# A minibinder's interface with the flagellar secretion chaperone FliS

The binder covered a broad, mostly helical surface of FliS, a flagellar secretion chaperone from Halanaerobiales, where hydrophobic patches lay among polar and charged side chains. The 66-residue design met this surface with three helices and their connecting loops. All structures and binding outcomes here came from computation, and none was measured.

Target sequence: MRKKGAYQQYKDVQIKTANQGKLLLMLYQGCIKFLGLAIKCINDKDFEGANNYLQRARKVINELMSSLNMQQGGEIAENLAMLYEYMNHQLIQANIHKDTEKIKFVKKLLLQLLEAWQEIINGSNTEENIDTNLSINI

Starting binder: NLNVISVILKQPSKSMQEALEEIMEDADDEDDYEEDFSEEEQEILKLLKKTIKLMFKLQEKFKKEQ

Here is the predicted structure of the unmutated complex.
């Protein structure tokens, strides 16, 4: 039906037309969400749920690592790869030991990277150029 | 966005799109807290801060090339 198809179509269009920066932010936000849910699961002694969310978070981290351009990204890409490898290792250990402190630390690292990416995306001169053009046209 | 991100990241892939679809099916998350950090964690934070600084430095270079 059109409304049900429209919701799925909206979701698909959002993913397909999102620029590279927006896709990156969505991956970060999703990973952070899974980590928060894993912490909640461990606190509620839902270890099966915690395992599920931690594996899903690690899948996102592996996708982030695979998305790095090691040929052109230089030291930044190399450092990000080391950070993602560290996060992956810590989440494996957190799942084994049900250690929410390791999960919280990984979540903190991702939040700081997310904030940096958001500033880079928002701090590009696109907003200033758009505002200038909109003022002229509006 | 176009400059820094396109240098550091590959173009989006089908696997990235599939990962995003799984994320968008799930619900809300929760908040953070402050803690003391171990020596290992302090070294990781140092690497993180250096990396973020490099990212902003690269962005400054692209702004000067406008």
């Amino acid at each position: 039906m059109r409304k049900k198809g429209a919701y799925q179509q909206y979701k698909d269009v959002q993913i397909k037309t999102a620029n590279q920066g927006k896709l990156l932010l969505m991956l970060y936000q999703g990973c952070i969400k899974f980590l928060g849910l894993a912490i909640k699961c461990i606190n509620d002694k839902d270890f099966e749920g915690a395992n599920n969310y931690l594996q899903r978070a690690r899948k996102v981290i592996n996708e982030l690592m695979s998305s790095l351009n090691m040929q052109q990204g230089g030291e930044i890409a190399e450092n990000l790869a080391m950070l993602y490898e560290y996060m992956n290792h810590q989440l494996i250990q957190a799942n084994i030991h049900k250690d929410t402190e390791k999960i919280k630390f990984v979540k903190k690292l991702l939040l700081q990277l997310l904030e940096a990416w958001q500033e880079i995306i928002n701090g590009s001169n696109t907003e200033e150029n758009i505002d200038t053009n909109l003022s002229i046209n509006i | 966005n176009l400059n820094v991100i396109s240098v550091i990241l590959k173009q989006p892939s089908k696997s990235m799109q599939e990962a995003l679809e799984e994320i968008m099916e799930d619900a809300d998350d929760e908040d953070d807290y402050e803690e003391d950090f171990s020596e290992e964690e302090q070294e990781i934070l140092k690497l993180l801060k250096k990396t973020i600084k490099l990212m902003f430095k690269l962005q400054e270079k692209f702004k000067k090339e406008q």

Each mutant was made from the best design so far, called the reference, and compared with it. Replacements were carried forward only when a mutant became the new reference.

## The second helix and the flanking loops

The N1Q/M16F variant of the binder was predicted to keep its affinity. Binder Phe16 preserved the methionine's contacts with target Leu23, Leu27 and Glu63, and its larger ring also reached Ser67, without evident benefit. Position 1 had no lasting contact in either form.

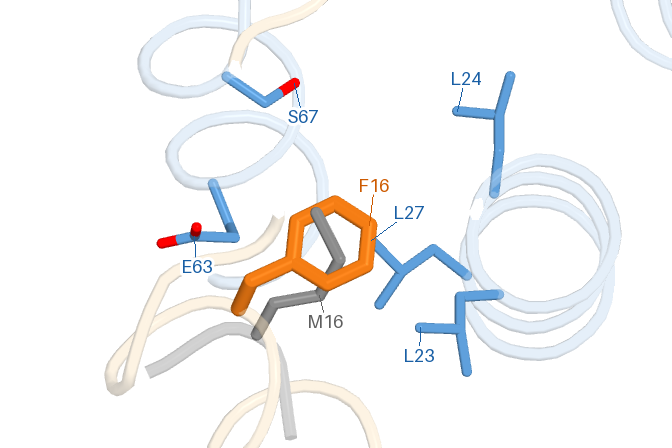
M16F with target Leu23, Leu27, Glu63 and Ser67, showing the old side chain in gray, the new one in orange and target residues in blue. Only one of the repeated predictions is pictured each time, with dashes for its possible hydrogen bonds; the discussion ignores those that don't recur across predictions.

In prediction, L9V/D28S amounted to a neutral change. Binder Leu9 had rested against target Leu24 and Leu68, whereas the shorter valine met Ser67 and formed a backbone hydrogen bond to Gln20, perhaps an even trade. D28S removed a glancing contact with target Lys33 and Leu37.

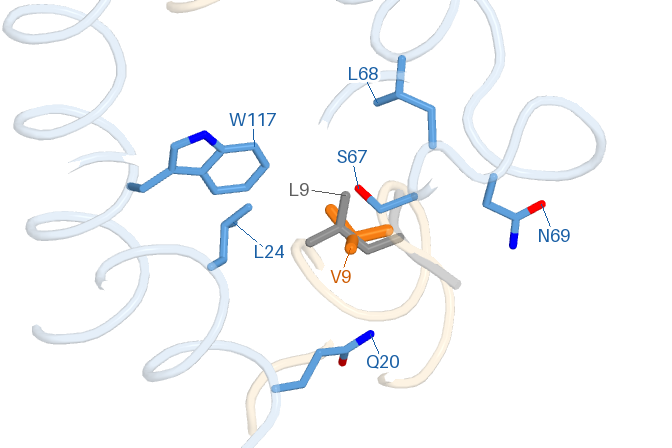
L9V with target Gln20, Leu24, Ser67 and Leu68.

The binder with E21D/D26N was modelled as a hit comparable to the reference. Shortening binder Glu21 withdrew a negative charge from beside target Asp12, while position 26 still only grazed target Lys33. Any relief from repulsion may have been offset by the lost hydrogen bond between binder Ser13 and target Glu63.

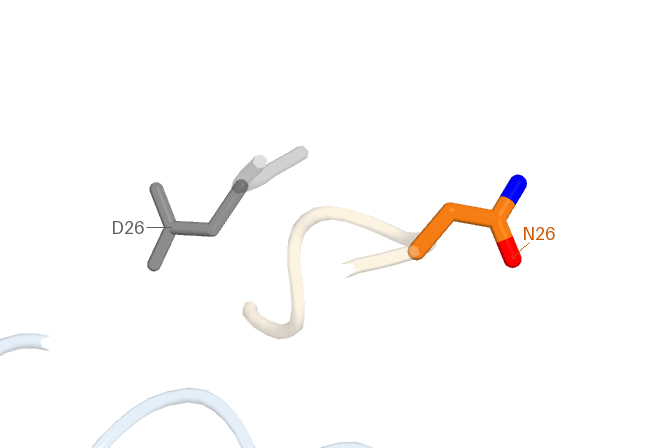
D26N, with the old binder laid onto the new pose and no target residue near enough to draw.

The P12A/E21W variant was expected to retain its affinity. Binder Trp21 replaced the like-charge pairing with packing against target Gln8, Lys11, Asp12 and Ile15. However, binder Ala12 scarcely reached target Gln20 and Leu23, where the proline had sat, so the effects may have cancelled.

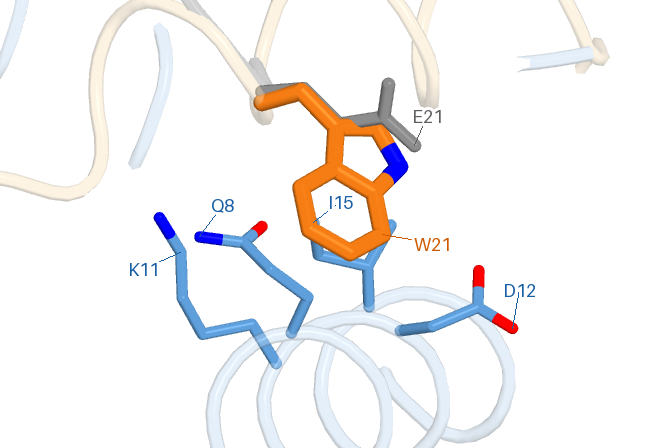
E21W with target Gln8, Lys11, Asp12 and Ile15.

The computed result for E22Y/D26Q was a neutral change. Binder position 22 gave up its salt bridge to target Lys59, and the tyrosine merely brushed Phe34 and Arg56. Binder Gln26 stayed at the fringe, near target Lys33 and Leu37. The salt bridge thus appeared dispensable, as solvent-exposed ion pairs often are.

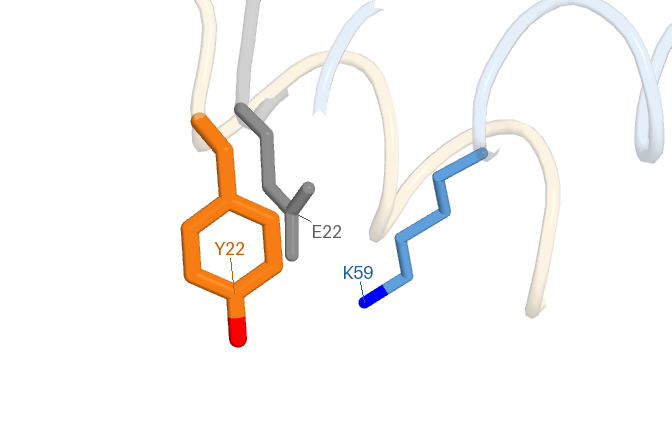
E22Y with target Lys59.

## Hydrophobic contacts of the third helix and the N-terminal segment

With A27V/L48V, the binder was predicted to match the reference. Binder Val48 kept target Leu83 and Leu113 but fell short of Leu109 and Gln112, which the leucine had reached. Binder Leu45 picked up target Leu109, possibly compensating. Position 27 lost only faint contact with target Lys33 and Leu37.

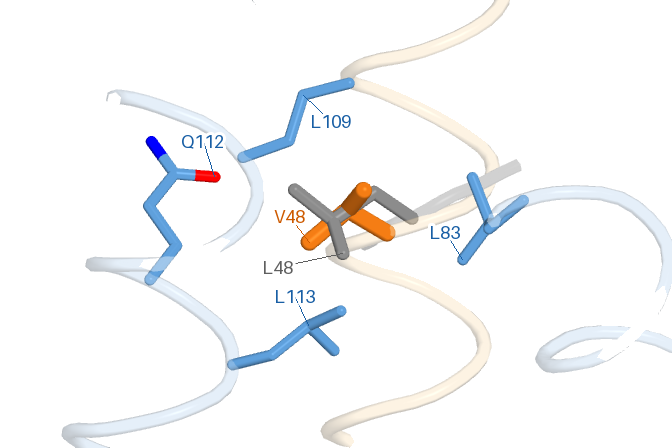
L48V with target Leu83, Leu109, Gln112 and Leu113.

The L9F/M16F variant gained predicted affinity and became the reference. Binder Phe9, in the loop after the first helix, kept the leucine's contacts with target Leu24 and Leu68, added Ser67 and Trp117, and made a backbone hydrogen bond to Gln20. Binder Phe16 again extended to target Ser67.

M16F had been neutral alongside N1Q, and valine at position 9 had made the same backbone bond without a gain. The likeliest inference was that a ring at position 9 better filled the hydrophobic space between target Leu24 and Trp117, although the two phenylalanines may have acted together.

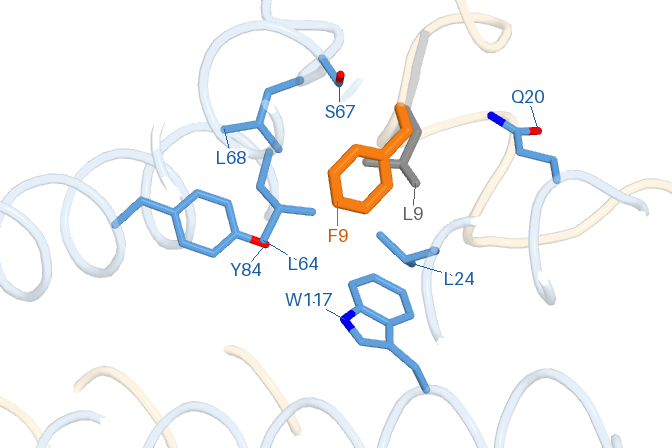
L9F with target Gln20, Leu24, Ser67, Leu68 and Trp117.

For I5V/D26S, the modelled change was neutral. In the first helix, binder Val5 lost target Gly21 but still lay against Gln20, Leu24, Trp117 and Ile121, so the smaller branched side chain seemed sufficient. Position 26 continued to skim target Lys33.

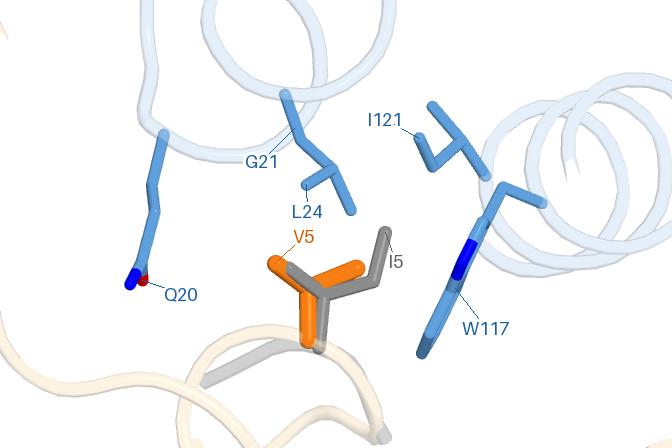
I5V with target Gln20, Gly21, Leu24, Trp117 and Ile121.

## The central loop and the helices on either side

The binder carrying E34D/L45D was computed to be on a par with the reference. Binder Leu45 had leaned on target Phe105, while the aspartate only just reached Gln112. Tolerance of a charge suggested that this third-helix position lay at the rim of the interface. Position 34 had no persistent contact before or after.

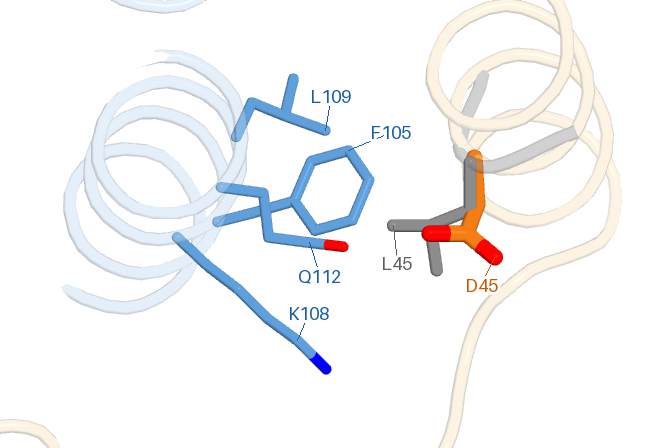
L45D with target Phe105, Lys108, Leu109 and Gln112.

The E34Q/E35D variant held its predicted affinity. Neither of these binder loop glutamates had engaged the target steadily, and afterwards only Gln34 came lightly against target Glu101. This stretch of loop probably contributed little.

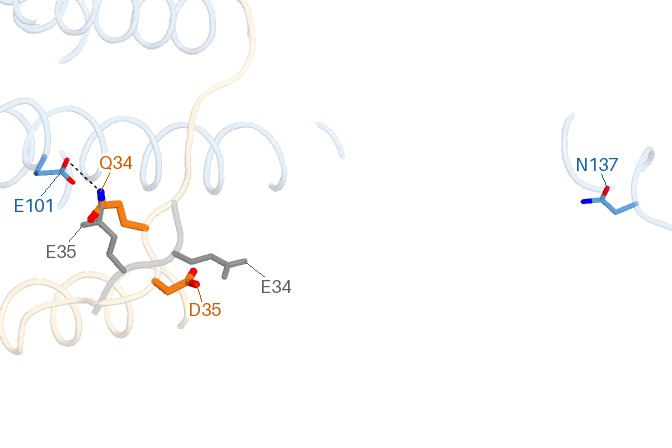
E34Q and E35D with target Glu101 and Asn137.

The prediction for E21Q/L48I was a neutral change. Binder Gln21 turned the like-charge pairing with target Asp12 into a hydrogen bond, and binder Ile48 kept target Leu83, Leu109 and Leu113 while losing Gln112. Aspartate, tryptophan and glutamine at position 21 had now all appeared in neutral mutants, suggesting that the original repulsion cost little.

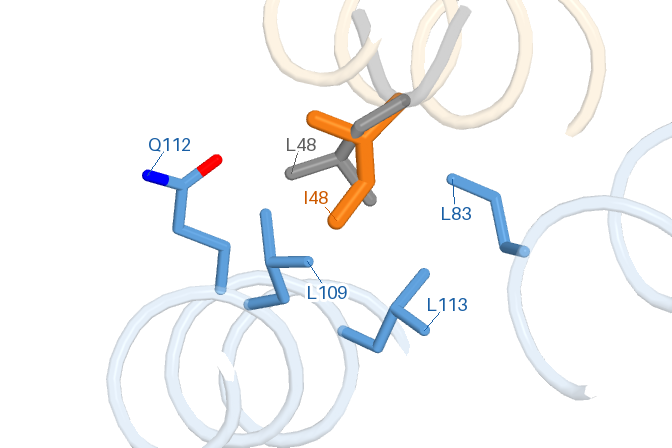
L48I with target Leu83, Leu109, Gln112 and Leu113.

With Q17R/E34D, the binder was expected to be about as strong a hit as the reference. Binder Arg17 lay against target Ile15, as the glutamine had, and added a hydrogen bond to its backbone. Position 34 remained unengaged. A salt bridge between binder Asp29 and target Lys107 disappeared, perhaps balancing the new bond.

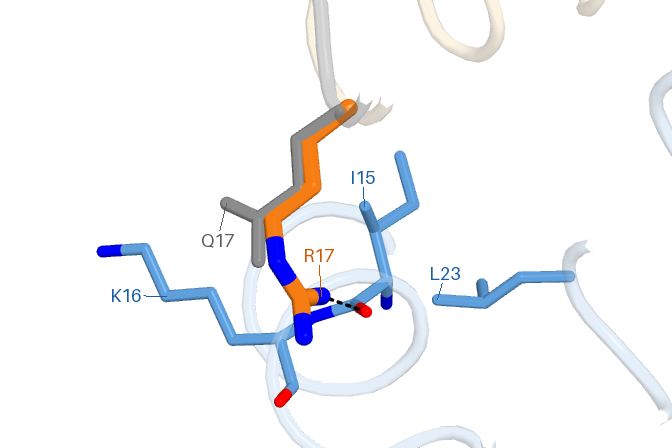
Q17R with target Ile15, Lys16 and Leu23.

The E25D/L45F variant kept its modelled affinity. Binder Phe45 exchanged target Phe105 for Lys108, Leu109 and Gln112, and position 25 went from a marginal contact with target Lys33 to a backbone hydrogen bond. Binder Asp29 again lost its salt bridge. Designs with leucine, aspartate or phenylalanine at position 45 fared alike, consistent with a permissive site.

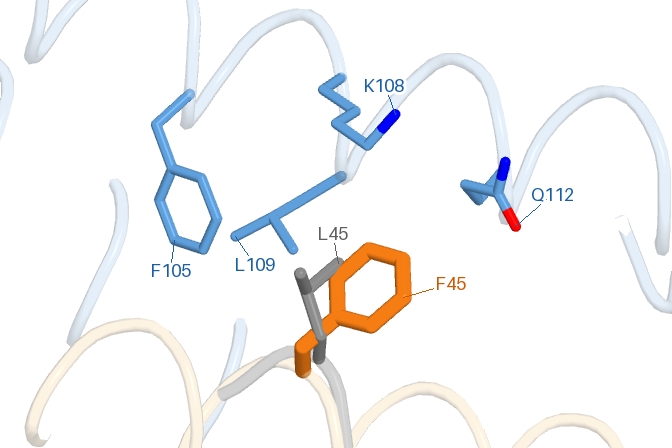
L45F with target Phe105, Lys108, Leu109 and Gln112.

## The contact face of the second helix and the nearby loops

L20A/I23S was a predicted improvement, and this mutant became the reference. Binder Ala20 kept target Leu23, Met26 and Leu27 but lost Ile15. Binder Ile23 had packed against target Leu27, Gly30, Phe34 and Val60, whereas the serine made a backbone hydrogen bond to Lys33. Elsewhere, binder Phe16 gained target Leu24, and binder Asp29 gained target Gly36.

Removing hydrophobic packing usually carries a cost, so the contacts did not fully explain the result. Smaller side chains may have let the helix and following loop settle more favorably, but neither replacement was tested alone.

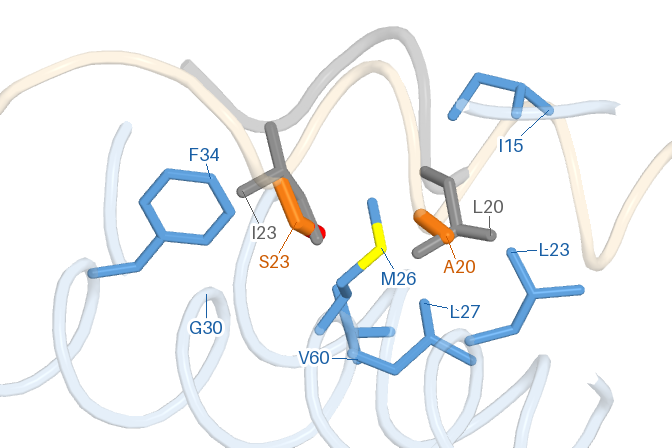
L20A and I23S with target Ile15, Leu23, Met26, Leu27, Phe34 and Val60.

The binder with F16L/A19K was predicted to be a weaker hit than the reference and was set aside. Binder Leu16 retained packing with target Leu27 and Glu63 but lost Leu23, Leu24, Ser67 and the backbone hydrogen bond to Glu63. Binder Lys19, like the alanine, rested against target Glu63 without forming a salt bridge, and binder Ser15 lost its hydrogen bond to that glutamate. Loss of the broad aromatic surface was a plausible cause, though the lysine may also have contributed.

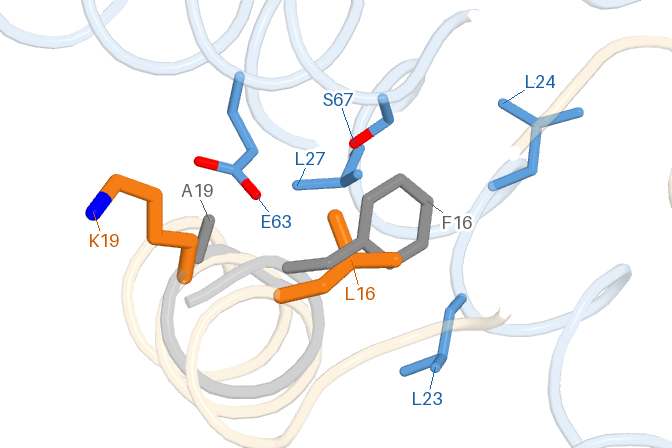
F16L and A19K with target Leu23, Leu24, Leu27, Glu63 and Ser67.

The K10R/E34K variant was computed to maintain its affinity. Binder Arg10 preserved the lysine's hydrogen bonds with target Gln20, Ser66 and Ser67, and traded packing against Leu68 for a bond to its backbone. Much of this network used the binder's main chain, which probably explained the tolerance. Binder Lys34 made only fleeting contact with target Glu101.

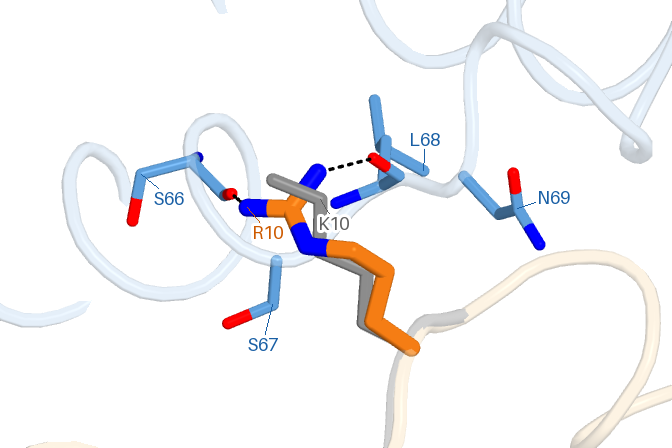
K10R with target Ser66, Ser67, Leu68 and Asn69.

## The interface as a whole

The best design carried L9F, M16F, L20A and I23S. It was predicted to bind better than the starting binder, and its interface was modelled with confidence.

Final binder: NLNVISVIFKQPSKSFQEAAEESMEDADDEDDYEEDFSEEEQEILKLLKKTIKLMFKLQEKFKKEQ

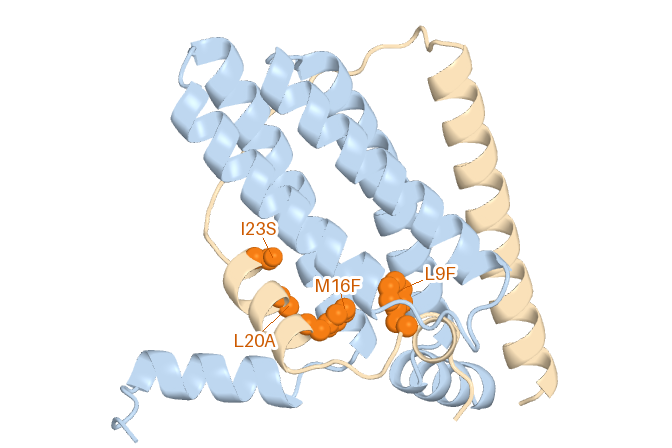
The final complex, with the target in pale blue, the binder in pale orange and side chains that differ from the start as orange spheres.

The predictions favored phenylalanine at both binder positions 9 and 16, the first against target Leu24, Leu68 and Trp117 and the second against Leu23, Leu24 and Leu27. They also favored the small pair Ala20 and Ser23 over bulkier aliphatic residues on the binder's second helix. Hydrogen bonds tied the backbone of binder Ile8 and Lys10 to target Asn69 and Ser67, and binder Ser15 to target Glu63.

On the third helix, binder Ile44, Leu47, Leu48, Ile52, Met55 and Phe56 covered a hydrophobic strip that included target Leu83, Leu109, Leu113 and Ile120. Of these positions, only 48 was varied, and it accepted leucine, isoleucine or valine, much as position 5 on the first helix accepted isoleucine or valine. Mutants altering binder positions 21, 26, 34 and 45 brought no predicted gain. The combination the predictions argued against was a smaller, nonaromatic residue at position 16 together with lysine at position 19.